Side-chain swaps in a nanobody against a probable Fe(2+)-trafficking protein

A loop tyrosine flanked by prolines was the most distinctive residue of the site on this target, a probable bacterial Fe(2+)-trafficking protein. The structures and binding effects described here were all inferred by computation, and none was measured.

Target sequence: MSRTVMCRKYHEELPGLDRPPYPGAKGEDIYNNVSRKAWDEWQKHQTMLINERRLNMMNAEDRKFLQQEMDKFLSGEDYAKADGYVPPSA

Starting nanobody (VHH) sequence: QLQLVESGGGLVQAGGSMRLSCAASGSVSNYLMGWHRQAPGKQRELVAAILGDVANYDDSVKGRFTISRDNTKNTVYLQMNSLKVEDTAVYYCARMDVWLSPEDDYWGQGTQVTVSS

The predicted pose of the binder on its target:
Amino acid sequence: MSRTVMCRKYHEELPGLDRPPYPGAKGEDIYNNVSRKAWDEWQKHQTMLINERRLNMMNAEDRKFLQQEMDKFLSGEDYAKADGYVPPSA
Amino acid sequence: QLQLVESGGGLVQAGGSMRLSCAASGSVSNYLMGWHRQAPGKQRELVAAILGDVANYDDSVKGRFTISRDNTKNTVYLQMNSLKVEDTAVYYCARMDVWLSPEDDYWGQGTQVTVSS
Repeated sequence: MSRTVMCRKYHEELPGLDRPPYPGAKGEDIYNNVSRKAWDEWQKHQTMLINERRLNMMNAEDRKFLQQEMDKFLSGEDYAKADGYVPPSA
Repeated sequence: QLQLVESGGGLVQAGGSMRLSCAASGSVSNYLMGWHRQAPGKQRELVAAILGDVANYDDSVKGRFTISRDNTKNTVYLQMNSLKVEDTAVYYCARMDVWLSPEDDYWGQGTQVTVSS
């Protein structure tokens, strides 16, 4: 069994990434706190956002928007508060 | 560690075509990949970018350049048509993070494109 992390999005121990996806503090945060499952779902969501919002990757504001959306998507706090959903107790 | 190796540059006459390749040692799917160029005495500029199935271009190359990707070969391409002398530059492939921090990007060594009239 490869390494697991307590996934911030799903609030449970799940398989983690094999290595940080980015260098620096952001990459380490994801590596330590985001499951492979959540990361893969973000990548699909990213493609959907680009297509639906017609984002221009030449535009720094559009790239920053994706950065902010990634942070929200991978956050457990915004999911729980926004939906009124109460996660099951472990 | 991701490595990027550009190829396909050289000398071409104005009005001609050239295709650059960027071979990656790892996956390029679902990451922001871009082609940059740097002409003598100028700052390096992003000319084309691709993320997923979406490609975007600088106005100076729109309609003439096409960025594409082959995920099975981990390769990014830049098809350059209707080349102008102004397109003369060293072309660099990069995997660019959405964090806008150039020292954290992965860069290739560059390939020279020279357009003669």

Numbering runs sequentially along each chain, without an antibody scheme. At the start, the binder's CDR3 loop laid W99 against that tyrosine, Y22, and against target K26, Q67 and M70. In CDR2, L51 and V54 met target I50, while binder L32, L46 and N56 gathered around target M57 and M58. Every swap was made in the binder, and each mutant was built on and compared with the best design so far.

1. The first mutant combined N30V in CDR1, N56V in CDR2 and R95L in CDR3, and predicted affinity fell. Binder N56 had rested against target N56, M57 and M58 and hydrogen-bonded to the M57 backbone, whereas N30 had only grazed target Q43 and R95 had lacked a steady partner. Valine's side chain cannot form hydrogen bonds, which may have mattered, but the mutant could not be placed reliably and no swap could be blamed individually.

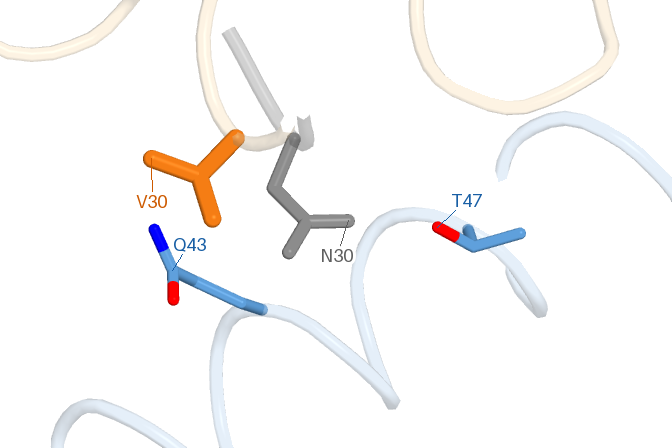
N30V is shown on the earlier design's pose near target Q43 and T47, with the old side chain gray, the new one orange and target residues blue. Here and below, any dashes link polar atoms that lie close in one sampled model; the text goes by what most predictions agree on, which may be fewer bonds.

2. V54W, in CDR2, lowered predicted affinity. The valine had sat against I50 on a target helix, and the tryptophan mutant had no dependable pose. Both side chains are hydrophobic, so the bulk of the indole ring was the likelier problem.

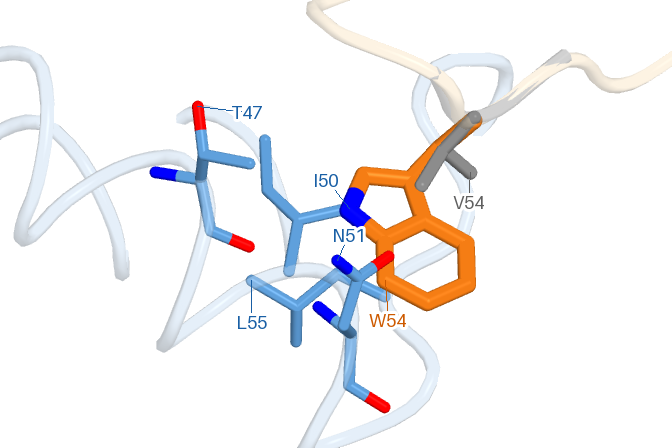
V54W is laid onto the earlier pose beside target T47, I50, N51 and L55.

3. With A49L in CDR2, predicted affinity fell. The alanine had just reached target M57 and M58, and with leucine the binder's placement became uncertain. A light contact need not mean spare room, and leucine may have crowded the target loop or its own neighbours.

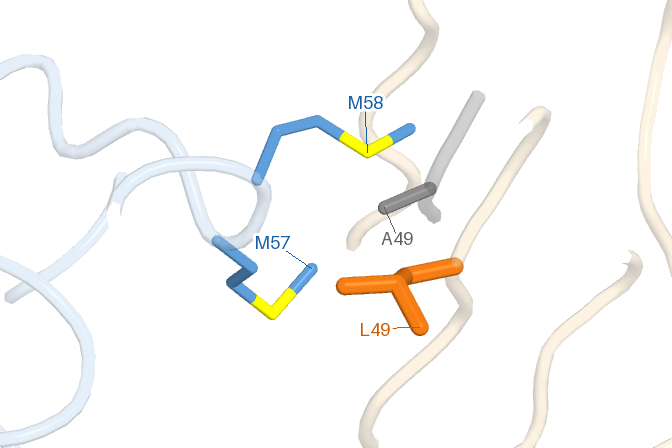
A49L appears with target M57 and M58.

4. D104L, in CDR3, left predicted affinity about the same. The aspartate had made no lasting contact, and leucine only brushed target Y22 and P23, probably burying too little surface to matter. The starting nanobody remained the best design so far.

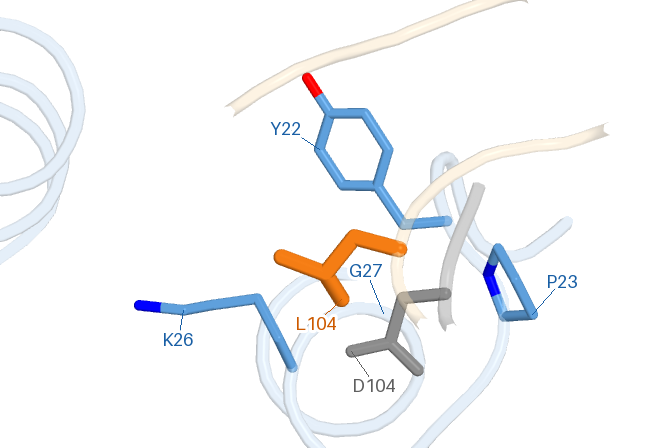
D104L is shown near target Y22, P23, K26 and G27, with the old binder laid onto the new pose.

5. At the neighbouring position, D105A raised predicted affinity. The aspartate had no regular partner, and alanine merely grazed target P23, but binder Y106 now lay against target Y22 and hydrogen-bonded to the backbone of P20. A smaller, uncharged residue plausibly let this adjacent tyrosine settle onto the proline-rich loop. D105A was carried forward.

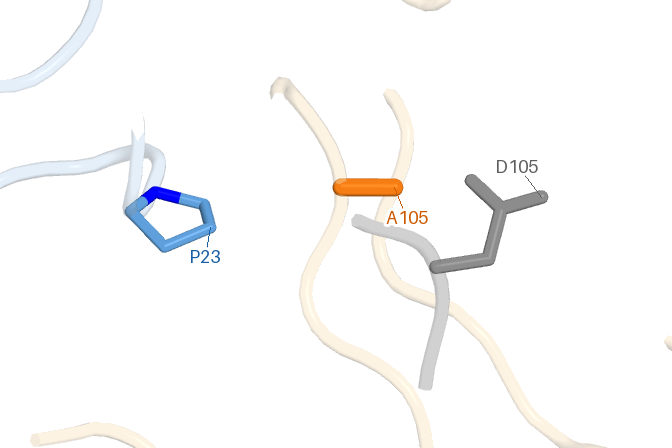
D105A is drawn beside target P23.

6. Predicted affinity fell with Y106D in CDR3. The tyrosine had covered target Y22 and P23 while bonding to the P20 backbone, and aspartate kept none of this. The pose shifted, binder R95 lost a hydrogen bond to the backbone of target P21, and binder L100 left target R63. The aromatic ring therefore seemed to help position CDR3 as a whole.

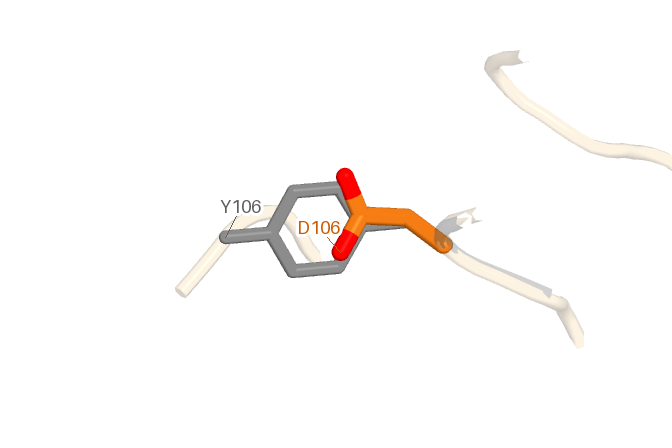
Y106D is shown with the old binder laid onto the new pose and no target residue close enough to draw.

7. The CDR2 swap D58E made no appreciable difference to predicted affinity. Either acidic side chain only skimmed target M58. Elsewhere, binder N30 gained hydrogen bonds to target T47 and, through its backbone, to Q46, but these brought no evident benefit and the swap was not kept.

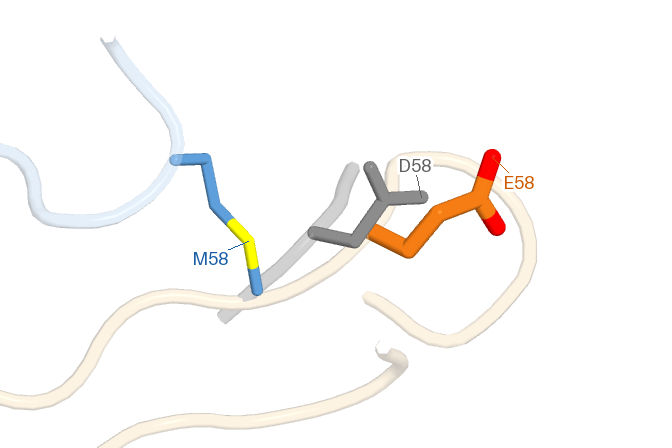
D58E appears next to target M58.

8. N30G, L51M and L100S were tried together, and predicted affinity held roughly level. Glycine kept the backbone hydrogen bond to target Q43 but gave up asparagine's packing there, while methionine met target Q46 and I50 as leucine had. Serine lost the contact of L100 with target R63, and binder N56 came away from target M58. The swaps may have been individually neutral or may have offset one another.

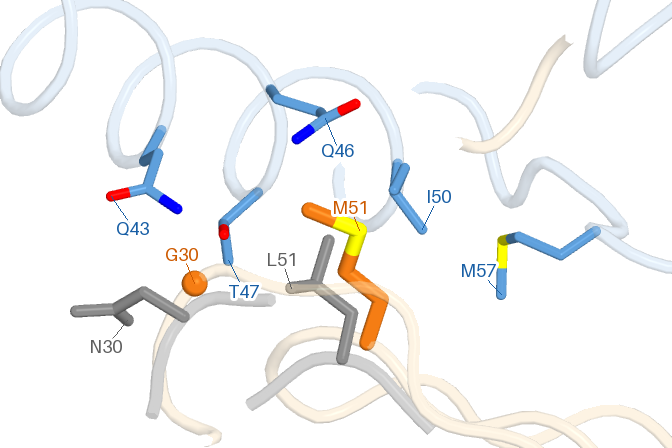
L51M and N30G are shown with target Q43, Q46, T47, I50 and M57.

9. After N30D in CDR1, predicted affinity was essentially unchanged. Aspartate is shaped much like asparagine, and it preserved both the packing against target Q43 and the backbone hydrogen bond to it. The added charge apparently mattered little.

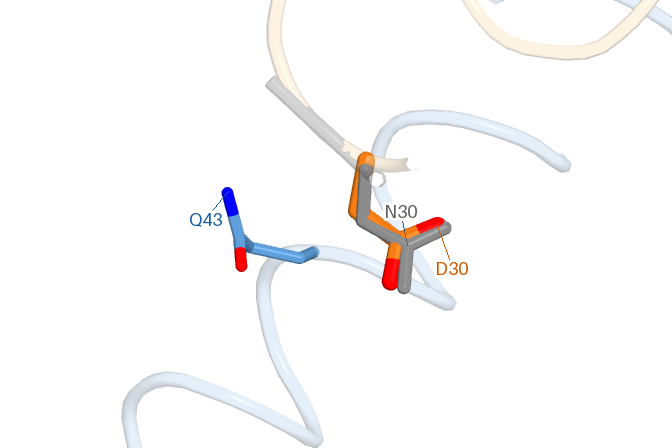
N30D is drawn beside target Q43.

10. E103R reversed a charge in CDR3, with little effect on predicted affinity. The glutamate's backbone had hydrogen-bonded to that of target G24, whereas arginine found no stable contact. Neither that bond nor the negative charge seemed essential, and the D105A mutant stayed the best design so far.

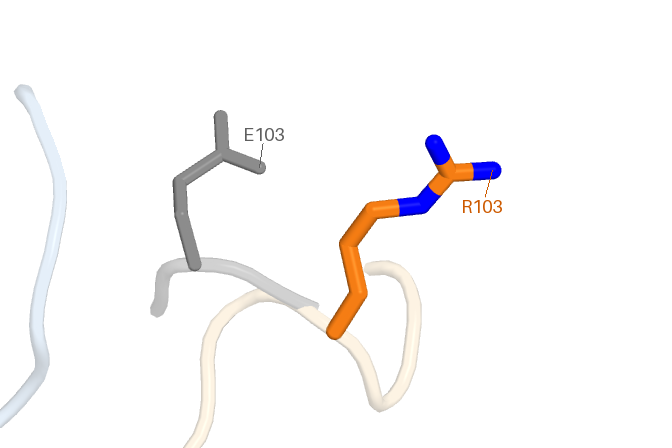
E103R is shown with the old binder laid onto the new pose and no target residue within drawing range.

11. When L51I and G52D in CDR2 were combined with D97A in CDR3, predicted affinity rose sharply. Isoleucine retained the contacts with target Q46 and I50, and D52 reached target T47, where glycine had made no steady contact. Alanine still lay against target Y22, although the hydrogen bond from D97 was gone, as was the contact between binder N56 and target M58. The new helix contact and the removal of a charge beside an aromatic ring were both plausible contributors, but the effects were not separated. All three swaps were kept.

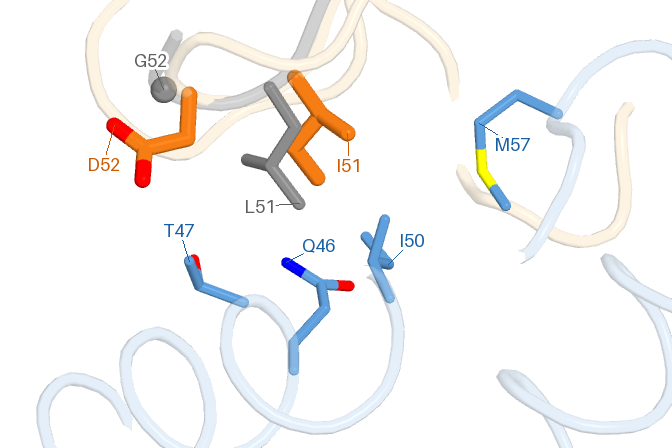
L51I and G52D appear with target Q46, T47, I50 and M57.

12. Y31L, in CDR1, brought predicted affinity down. The tyrosine had nestled against target P21 and Y22 and hydrogen-bonded to W39, whereas leucine, lacking both ring and hydroxyl, held no persistent contact. The backbone bond from binder N30 to target Q43 also disappeared. New packing of binder N56 on target M58 and binder R95 on target Y22 evidently did not compensate.

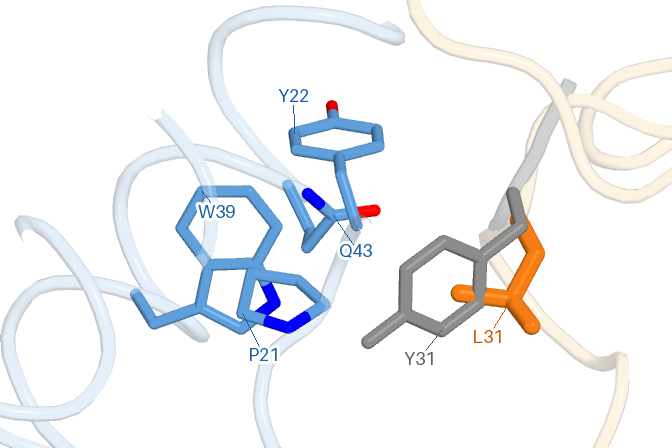
Y31L is shown among target P21, Y22, W39 and Q43.

13. N30G was made on its own, and predicted affinity rose. Asparagine's packing on target Q43 was lost, but the glycine backbone hydrogen-bonded to Q46 as well as Q43. Binder Y31 gained packing against target W39, while binder D52 stopped packing against target T47 and met it through a hydrogen bond. Glycine probably let CDR1 fit the helix more closely, a benefit that the companion swaps or different background could have hidden in mutant 8. This became the best design so far.

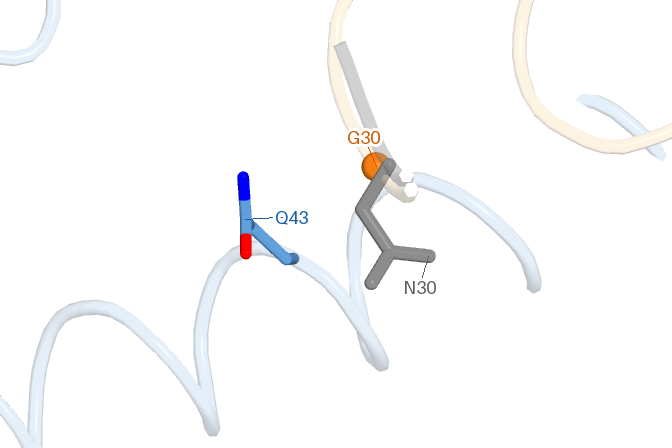
N30G is drawn with target Q43.

14. A97V, in CDR3, caused predicted affinity to fall. Valine touched target Y22 as alanine had, but binder W99 lost its hold on that ring, suggesting that the branched side chain crowded it. A new hydrogen bond between binder S25 and target R19 was apparently too little to offset this.

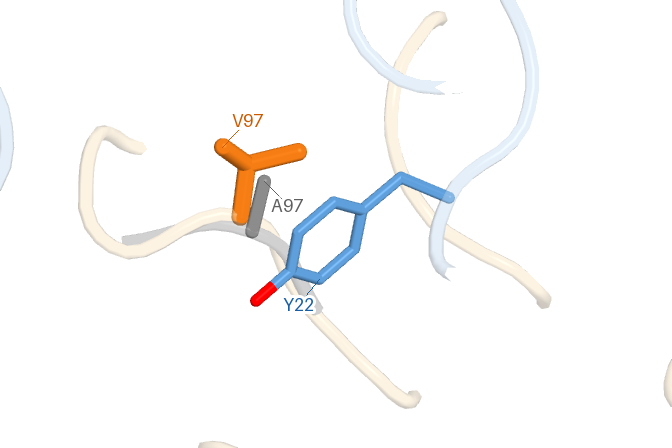
A97V appears beside target Y22.

15. Predicted affinity stayed about where it was with Y57F in CDR2. Both rings made only glancing contact with target M58, so the hydroxyl seemed to contribute little. The tyrosine was retained.

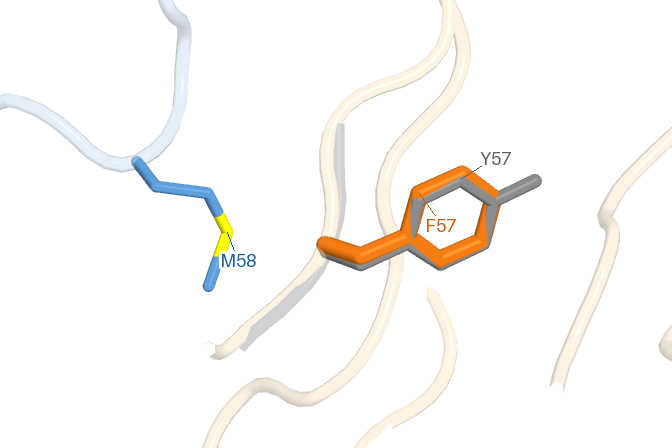
Y57F is shown near target M58.

16. G26Y, D52L and A97D together sent predicted affinity steeply down. In CDR1, Y26 leaned on target R19, which glycine had scarcely reached. L52 replaced the hydrogen bond to target T47 with packing, and D97 put a charge back against target Y22. Binder G30 lost its backbone bonds to target Q43 and Q46, and binder Y31 its bond to target W39, although binder N56 and M96 gained contact with target M58 and R63, respectively. The lost hydrogen bonds and restored charge may have outweighed the extra packing, but no single swap could be held responsible.

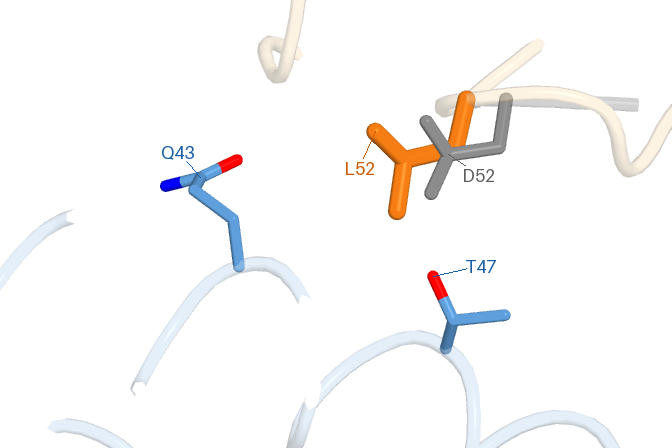
D52L is drawn with target Q43 and T47.

The best design overall was mutant 13, which carried N30G, L51I, G52D, D97A and D105A. Its predicted affinity was far above that of the start, and its interface was modelled with confidence.

Final sequence: QLQLVESGGGLVQAGGSMRLSCAASGSVSGYLMGWHRQAPGKQRELVAAIIDDVANYDDSVKGRFTISRDNTKNTVYLQMNSLKVEDTAVYYCARMAVWLSPEDAYWGQGTQVTVSS

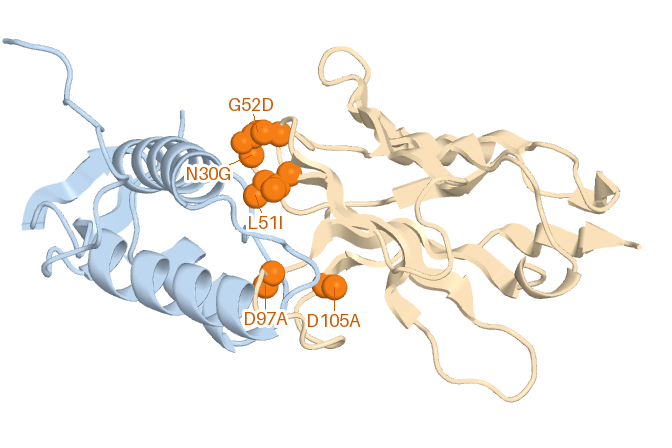
The whole final complex is shown with the target pale blue, the binder pale orange and the side chains that differ from the start as orange spheres.

The predictions favored a binder that surrounded target Y22 and its loop with aromatic side chains: Y31, W99 and Y106, with the tyrosines also supplying hydrogen bonds and binder R95 bonding to the loop's backbone. Beside them, small uncharged residues were preferred, with alanine ahead of valine at binder position 97 and ahead of aspartate at 105.

Along the target helix from Q43 to I50, the favored binder had glycine at 30 for backbone hydrogen bonds, a polar aspartate at 52 and modest aliphatic residues at 51 and 54, although positions 51 and 52 were only changed alongside others. Binder L32, L46 and N56 covered the target's methionine-bearing loop, and the hydrophobic V98 and L100 met the helix carrying target R63 and Q67.

Swaps at binder positions 57, 58, 103 and 104 made little predicted difference. The predictions argued against adding bulk at 49, 54 or 97, giving up the tyrosines at 31 and 106, or accepting extra packing at the cost of CDR1's hydrogen bonds.